A tyrosine on a helix of bacterial ribose 5-phosphate isomerase B sits amid the surface studied here, with a lysine beside it and nonpolar side chains nearby. This enzyme is the target, and the binder is a 69-residue minibinder. All structures and binding outcomes below are computed, and none has been measured.

Target sequence: MKIALGCDHIVTEIKDEVHQYLLSLGHEVIDCGTHDKERTHYPIYALKVAQHVANHSVERGIVICGTGVGISVSATKVKGTRVVLTRDAYTARMAREKYDANVLGMGGRIVGMGLMQEIIDTFLATKYTEKNTKFIQSIEQLETHKDVPQLEIFDEYLQRWEAGHYTDS

Starting binder: SDDDYDDDNFTEEEEALYEIFYPAARAGEVTAIEVVIFLEYVIGYSEEEAQRLILRFLRRYLRRVAEEQ

Here is the predicted structure of the unmutated complex.
């Protein structure tokens, strides 16, 4: 299966373990980053993963940060994503089976690797039943997902960074 | 319109549930999918009832967020 994977700098090592796990199962992985422990802007990596999912270059997205919250919220802003943030395999299965979730969010500081692997296995293996398509469309219509070009969101964030709004001093 | 306002006519239980989920959703700690699963499997609504309720919650949530900006 083709999978896009992304994280912030807090959990780069955990993301690398997840990357190796997915490869060991025979999946194709697009590792969107980040790739080191230097402080970074997690919305960029959420956007990259979410856009791969939304444009169908991958089948599933997996996004990880410390709690999972910030990176999952950023991914939900991309039209065409359906994000589940979970700490258990049961919720992951229901999100896939009933609601066609296509991005999995997890907190790498919250969920241990053994449970994380179980959640991933369940998320990737569970098929959508195709029974709730009208409901999913209703949710998507209400959640005013902007059809925003990939570069526009990225450029706005970079402009704020370059203007010094996020300095450490 | 008055029809949109009538979608906010919640029972006492529904109001309590909305107030539990609102701050979590505002903080990005839950998604609509997670809430609908919770309503069905933890609270015990039928699938149809849970789906109808989350749509009403989401409409109220989005209106409230828009007004708070």
């Amino acid at each position: 299966m083709k999978i896009a994977l992304g994280c912030d700098h807090i959990v780069t090592e955990i993301k690398d373990e997840v990357h190796q796990y997915l490869l060991s199962l025979g999946h194709e992985v697009i590792d969107c980053g980040t790739h080191d422990k230097e402080r970074t802007h997690y919305p960029i990596y959420a956007l990259k993963v979410a856009q791969h999912v939304a444009n169908h270059s991958v089948e599933r997205g997996i996004v990880i940060c410390g709690t999972g919250v910030g990176i999952s919220v950023s991914a939900t802003k991309v039209k065409g994503t359906r994000v589940v943030l979970t700490r258990d395999a049961y919720t992951a299965r229901m999100a896939r089976e009933k609601y066609d979730a296509n991005v999995l969010g997890m907190g790498g500081r919250i969920v241990g690797m053994g449970l994380m692997q179980e959640i991933i296995d369940t998320f990737l293996a569970t098929k959508y039943t195709e029974k709730n398509t009208k409901f999913i469309q209703s949710i998507e219509q209400l959640e005013t997902h902007k059809d925003v070009p990939q570069l526009e969101i990225f450029d706005e964030y970079l402009q704020r960074w370059e203007a010094g709004h996020y300095t450490d001093s | 319109s008055d029809d949109d306002y009538d979608d906010d006519n919640f029972t006492e239980e529904e109001e309590a549930l909305y107030e539990i989920f609102y701050p979590a959703a505002r903080a990005g700690e839950v998604t609509a999918i997670e809430v609908v699963i919770f309503l069905e499997y933890v609270i015990g609504y039928s699938e149809e009832e849970a789906q109808r309720l989350i749509l009403r919650f989401l409409r109220r949530y989005l209106r409230r967020v828009a007004e708070e900006q």

The binder meets the target mainly through its third and fourth helices. Each candidate is compared with the parent, the best design so far. Changes are always to the binder.

## Candidate 1: Q51S

Q: Is a gain, a loss or no change predicted from Q51S?

A: A large loss. In the parent, Q51 on the binder's fourth helix hydrogen-bonds to target Y99 and N132 and rests against F135. With serine, no reliable bound arrangement emerges, so there are no new contacts to inspect. Serine is polar too, but probably too short to reach these partners. Q51 stays.

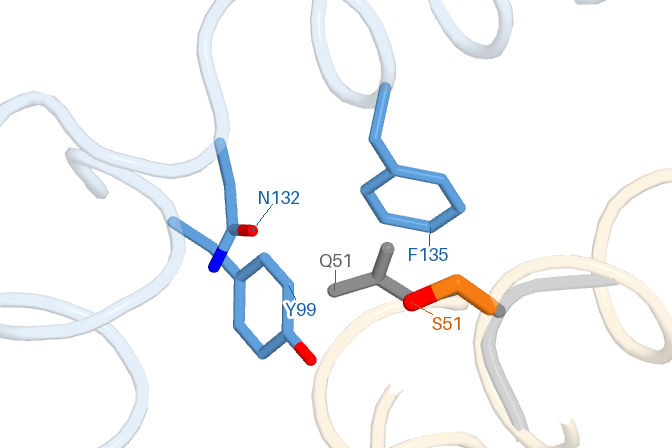
Q51S, laid onto the parent's pose near target Y99, N132 and F135, with the old side chain gray, the new one orange and target residues blue. Throughout, dashed lines are the polar contacts of just the one model drawn; some don't hold up in repeat predictions, and the text doesn't count them.

## Candidate 2: I54F

Q: Is I54F predicted to strengthen or weaken binding?

A: Strengthen it. On the fourth helix, isoleucine lies against target F135, while phenylalanine reaches both F135 and I139. The broader ring plausibly covers this nonpolar patch more fully. Elsewhere, binder T31 gains contact with target T76, and binder I33 with V84 and A101, although binder L55 loses L142. I54F is carried forward.

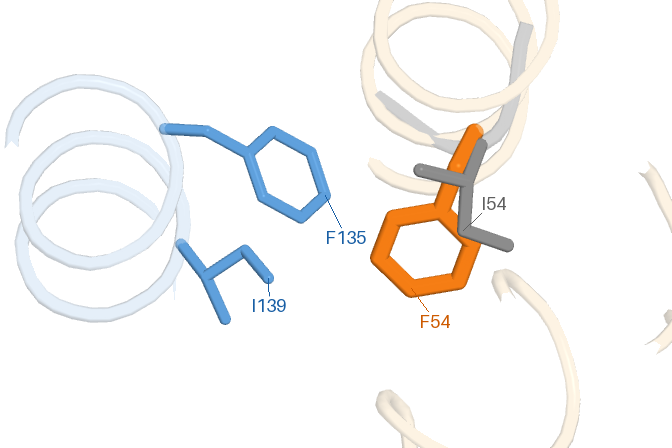
I54F beside target F135 and I139.

## Candidate 3: E47N

Q: In brief, what is the expected effect of E47N?

A: Much weaker binding. E47, on the fourth helix, lies along target K98, forms a salt bridge with it and hydrogen-bonds to N132. The asparagine variant cannot be placed on the target with confidence. Asparagine is both neutral and shorter, so lost charge and lost reach may each matter. The parent keeps E47.

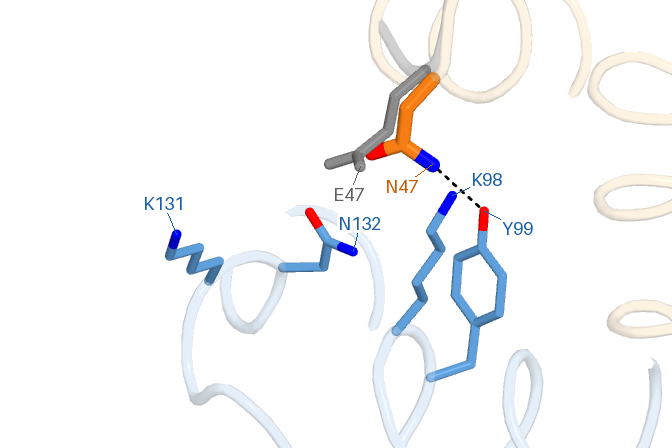
E47N with target K98, Y99, K131 and N132.

## Candidate 4: L55K and R59W

Q: Would the modelled binder bind better or worse after L55K and R59W?

A: Worse. Both positions lie on the fourth helix. L55 contacts target F135 and S138, whereas lysine contacts F135 and I139. R59 leans on target L142, and tryptophan keeps that contact while adding K146. A charge beside a nonpolar patch may be costly, or the bulky ring may fit awkwardly, but the effects cannot be separated. Neither change is kept.

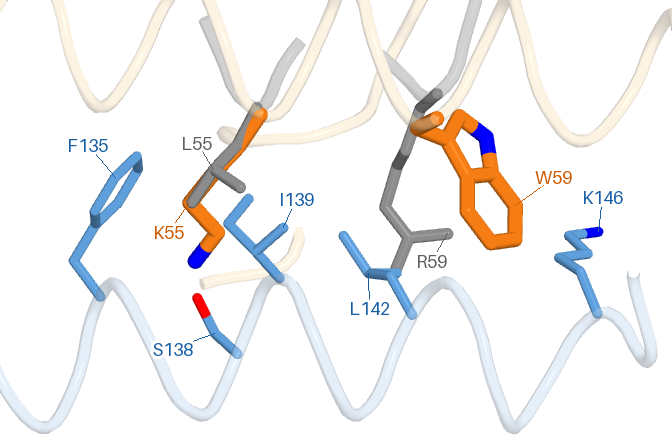
L55K and R59W with target F135, S138, I139, L142 and K146.

## Candidate 5: E34N

Q: Does the prediction show a gain, a loss or no change from E34N?

A: A gain. In the current parent, E34 on the third helix only grazes target L85, though it bonded to that residue's backbone in the starting model. Asparagine settles against L85 and restores a backbone hydrogen bond. A short, neutral amide seems better suited to this strand than a long, charged side chain. E34N joins the parent.

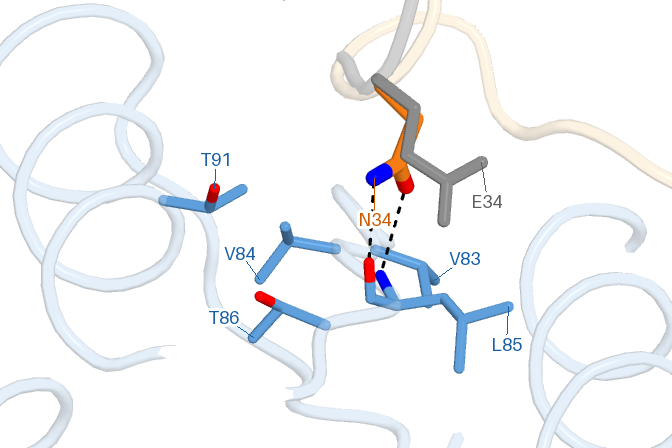
E34N near target V83, V84, L85, T86 and T91.

## Candidate 6: Y41E

Q: Is Y41E predicted to strengthen or weaken binding?

A: Neither; predicted binding stays about the same. Y41, on the third helix, rests on target Y90. Glutamate touches Y90 and M94 and hydrogen-bonds to Y90. These contacts may offset the loss of the ring, suggesting that an aromatic residue is optional here. The parent retains Y41.

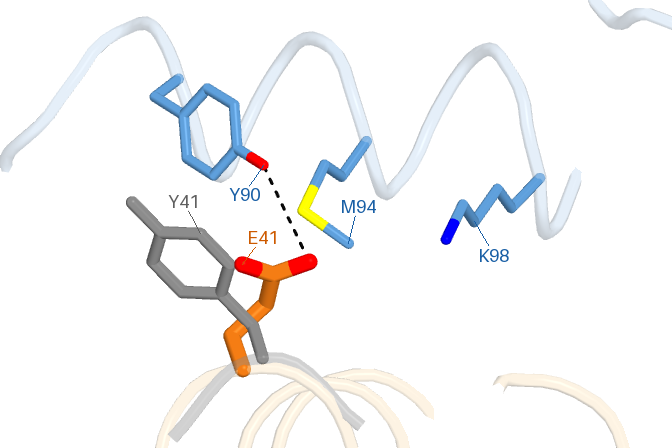
Y41E with target Y90, M94 and K98.

## Candidate 7: E29D and E47D

Q: What effect should we expect from E29D together with E47D?

A: Binding is expected to diminish. Loop position 29 only brushes target V69 and V73 with either side chain. On the fourth helix, D47 keeps the salt bridge to target K98 but loses glutamate's packing against it, the salt bridge to K131 and the hydrogen bond to N132. Binder E40 newly touches and hydrogen-bonds to target Y99, apparently without making up the difference. Shorter reach at 47 is the likelier cause, though the pair does not isolate it. Both changes are dropped.

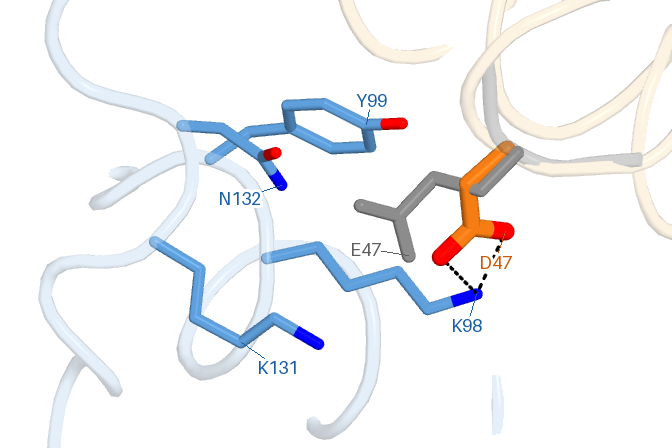
E47D with target K98, Y99, K131 and N132.

## Candidate 8: D4E

Q: Would predicted binding be better or worse after D4E?

A: Neither; it should be similar. Position 4 is on the binder's first helix, and neither acid makes lasting contact with the target. Extra length presumably has nothing to reach here. The parent is unchanged.

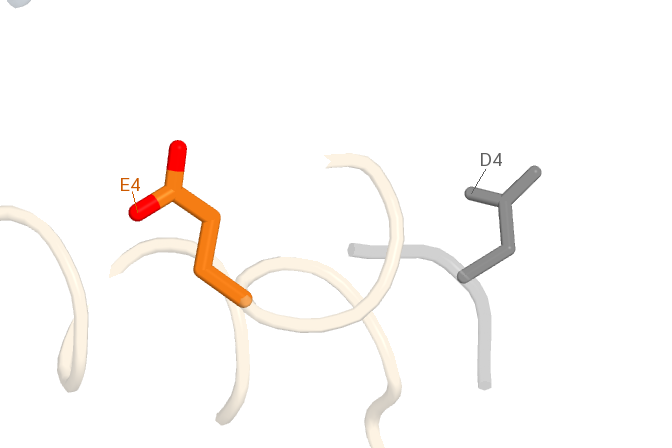
D4E, with the old binder laid onto the new pose and no target residue close enough to draw.

## Candidate 9: Q69R

Q: Gain, loss or no change in computed binding from Q69R?

A: Essentially no change. Glutamine at the binder's C-terminal tip has no steady partner, while arginine forms a salt bridge with target D147. An ion pair at a chain end is likely to be mobile and exposed to water, which could explain why it adds so little. Q69R is not adopted.

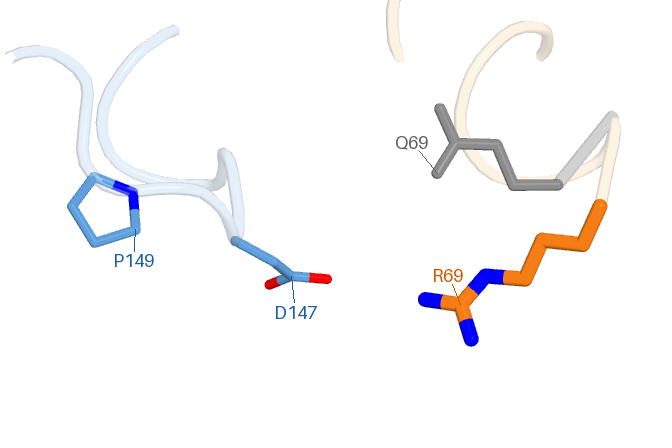
Q69R near target D147 and P149.

## Candidate 10: A66Y

Q: Is A66Y predicted to strengthen or weaken binding?

A: Neither to any clear degree. Alanine, late in the fourth helix, has no consistent target contact, and tyrosine merely skims target D147. The ring probably buries too little surface to help. A66 remains.

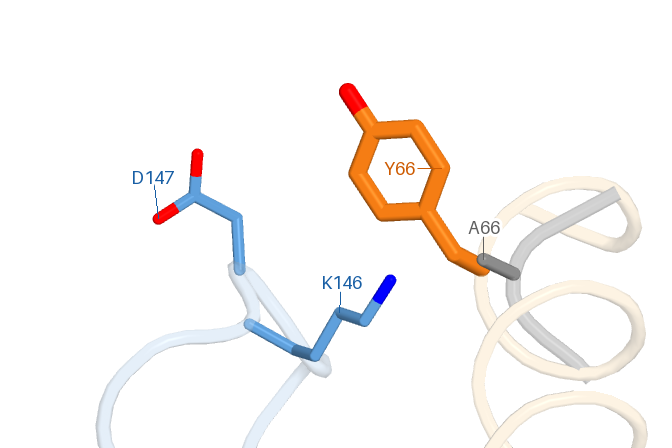
A66Y near target K146 and D147.

## Candidate 11: N34V

Q: What is N34V expected to do?

A: Diminish binding greatly. N34, on the third helix, sits against target L85 and hydrogen-bonds to its backbone. Valine makes only glancing contact with V84 and L85, and neighbouring binder I33 loses target V84. Valine's side chain cannot form a hydrogen bond, and its branched shape is also less comfortable in a helix. Alongside the glutamate result, this suggests a need for a compact polar group. N34 is retained.

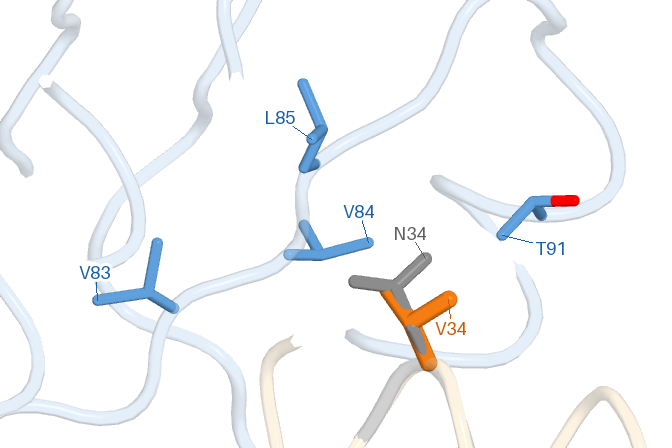
N34V with target V83, V84, L85 and T91.

## Candidate 12: E48Q

Q: Would the modelled binder do better or worse after E48Q?

A: About the same. Position 48 follows E47 on the fourth helix, yet neither glutamate nor glutamine engages the target steadily. This charge appears dispensable, so adjacent acids can have very different roles. The parent stands.

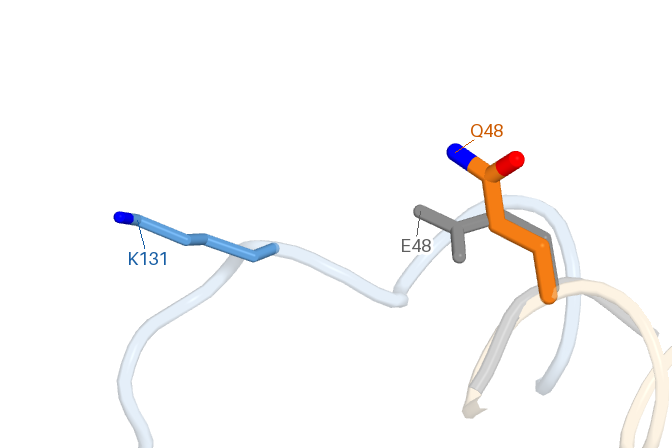
E48Q near target K131.

## Candidate 13: I33S

Q: Is the forecast for I33S a gain, a loss or no change?

A: A large loss. I33, on the third helix, nestles among target R82, V84, A95, Y99 and A101. Serine has only faint contact with V83, A95 and Y99. Isoleucine appears to fill a largely nonpolar hollow, which a small hydroxyl side chain would leave partly empty. I33 stays.

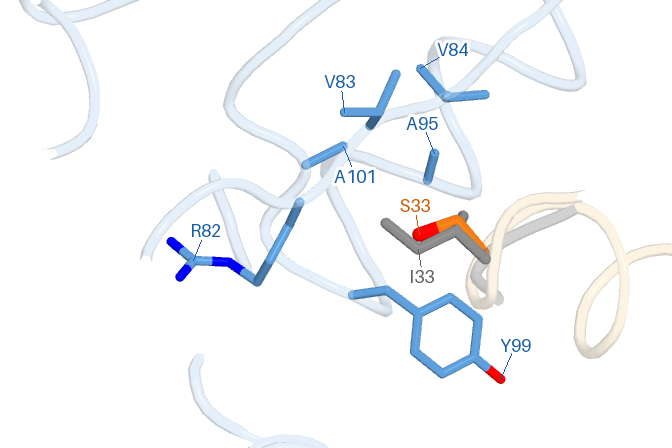
I33S among target R82, V83, V84, A95, Y99 and A101.

## Candidate 14: A32D and F38Y

Q: Are A32D and F38Y together predicted to strengthen or weaken binding?

A: Strengthen it. Both lie on the third helix. A32 touches target I139, whereas aspartate gives up that contact and sits near target E143, a like charge that would normally repel it. Position 38 has no steady target contact with either ring. The contacts do not explain the gain, and neither change can be credited alone. Both are carried forward.

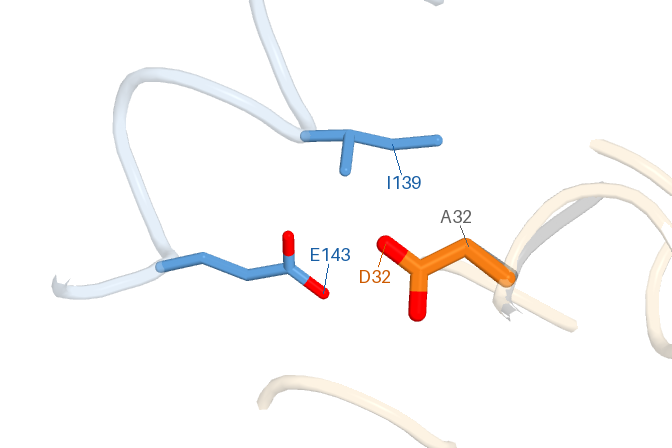
A32D with target I139 and E143.

## Candidate 15: V30T

Q: Briefly, how is V30T expected to affect binding?

A: It should have little effect. In the loop before the third helix, valine and threonine both just brush target V73. They have similar shapes, and swapping a methyl for a hydroxyl probably matters little at so light a contact. The parent keeps V30.

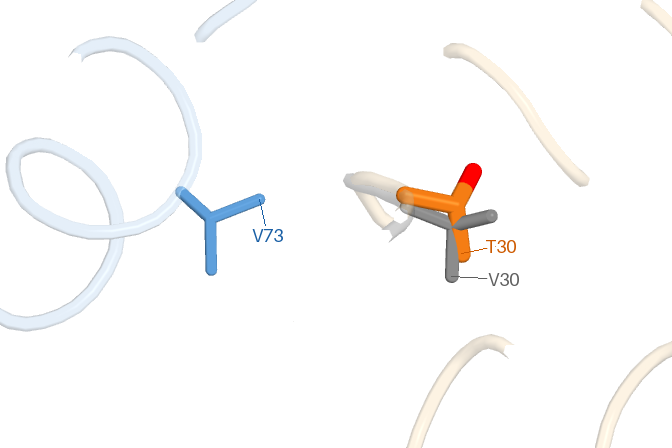
V30T beside target V73.

## Candidate 16: Y5N

Q: Would binding be better or worse after Y5N, according to the prediction?

A: Neither; it stays much the same. Tyrosine and asparagine at this first-helix position both lack a stable target contact, so removing the ring apparently costs the interface nothing. Y5N is left out.

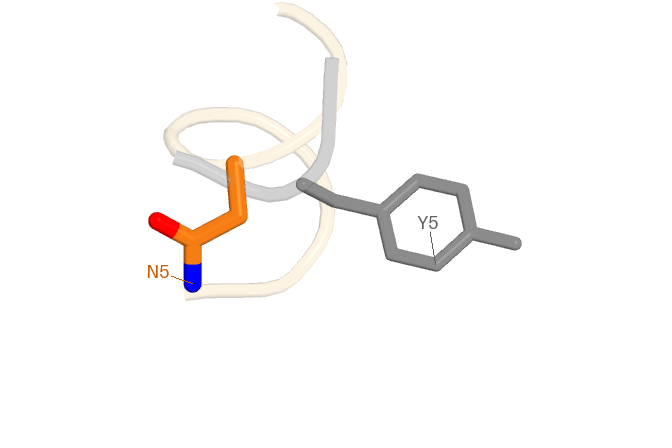
Y5N, with no target residue near enough to be drawn.

## What the target wants

The best design is candidate 14, which carries A32D, E34N, F38Y and I54F. Its modelled interface is confident, and it is predicted to bind far better than the starting binder.

Final binder: SDDDYDDDNFTEEEEALYEIFYPAARAGEVTDINVVIYLEYVIGYSEEEAQRLFLRFLRRYLRRVAEEQ

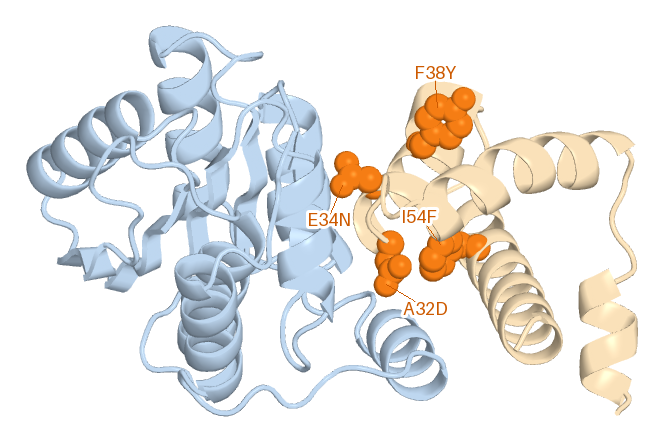
The whole final complex, with the target pale blue, the binder pale orange and side chains that differ from the start as orange spheres.

The predictions favor nonpolar bulk at two binder positions: isoleucine at 33, between the target's V84, A95 and Y99, and phenylalanine at 54, over F135 and I139. Binder V36, I37, L58 and L62 extend this packing, and T31 hydrogen-bonds to the backbone of target V83, though none of these is varied here.

They also favor polar side chains of particular lengths. Position 34 does best with a short amide that bonds to the backbone of target L85. Position 51 suits a longer amide reaching target Y99 and N132, and position 47 a long acid reaching target K98 and N132.

The changes to avoid, on these predictions, are serine at 33 or 51, valine at 34 and asparagine at 47, along with the pairs E29D with E47D and L55K with R59W. A32D and F38Y are favored as a pair, for reasons that remain unclear. The substitutions tried at binder positions 4, 5, 30, 41, 48, 66 and 69 leave predicted binding about level, even when they add a hydrogen bond or salt bridge. The predictions mainly favor a close fit in shape and reach around target Y99, K98, F135 and the strand bearing L85.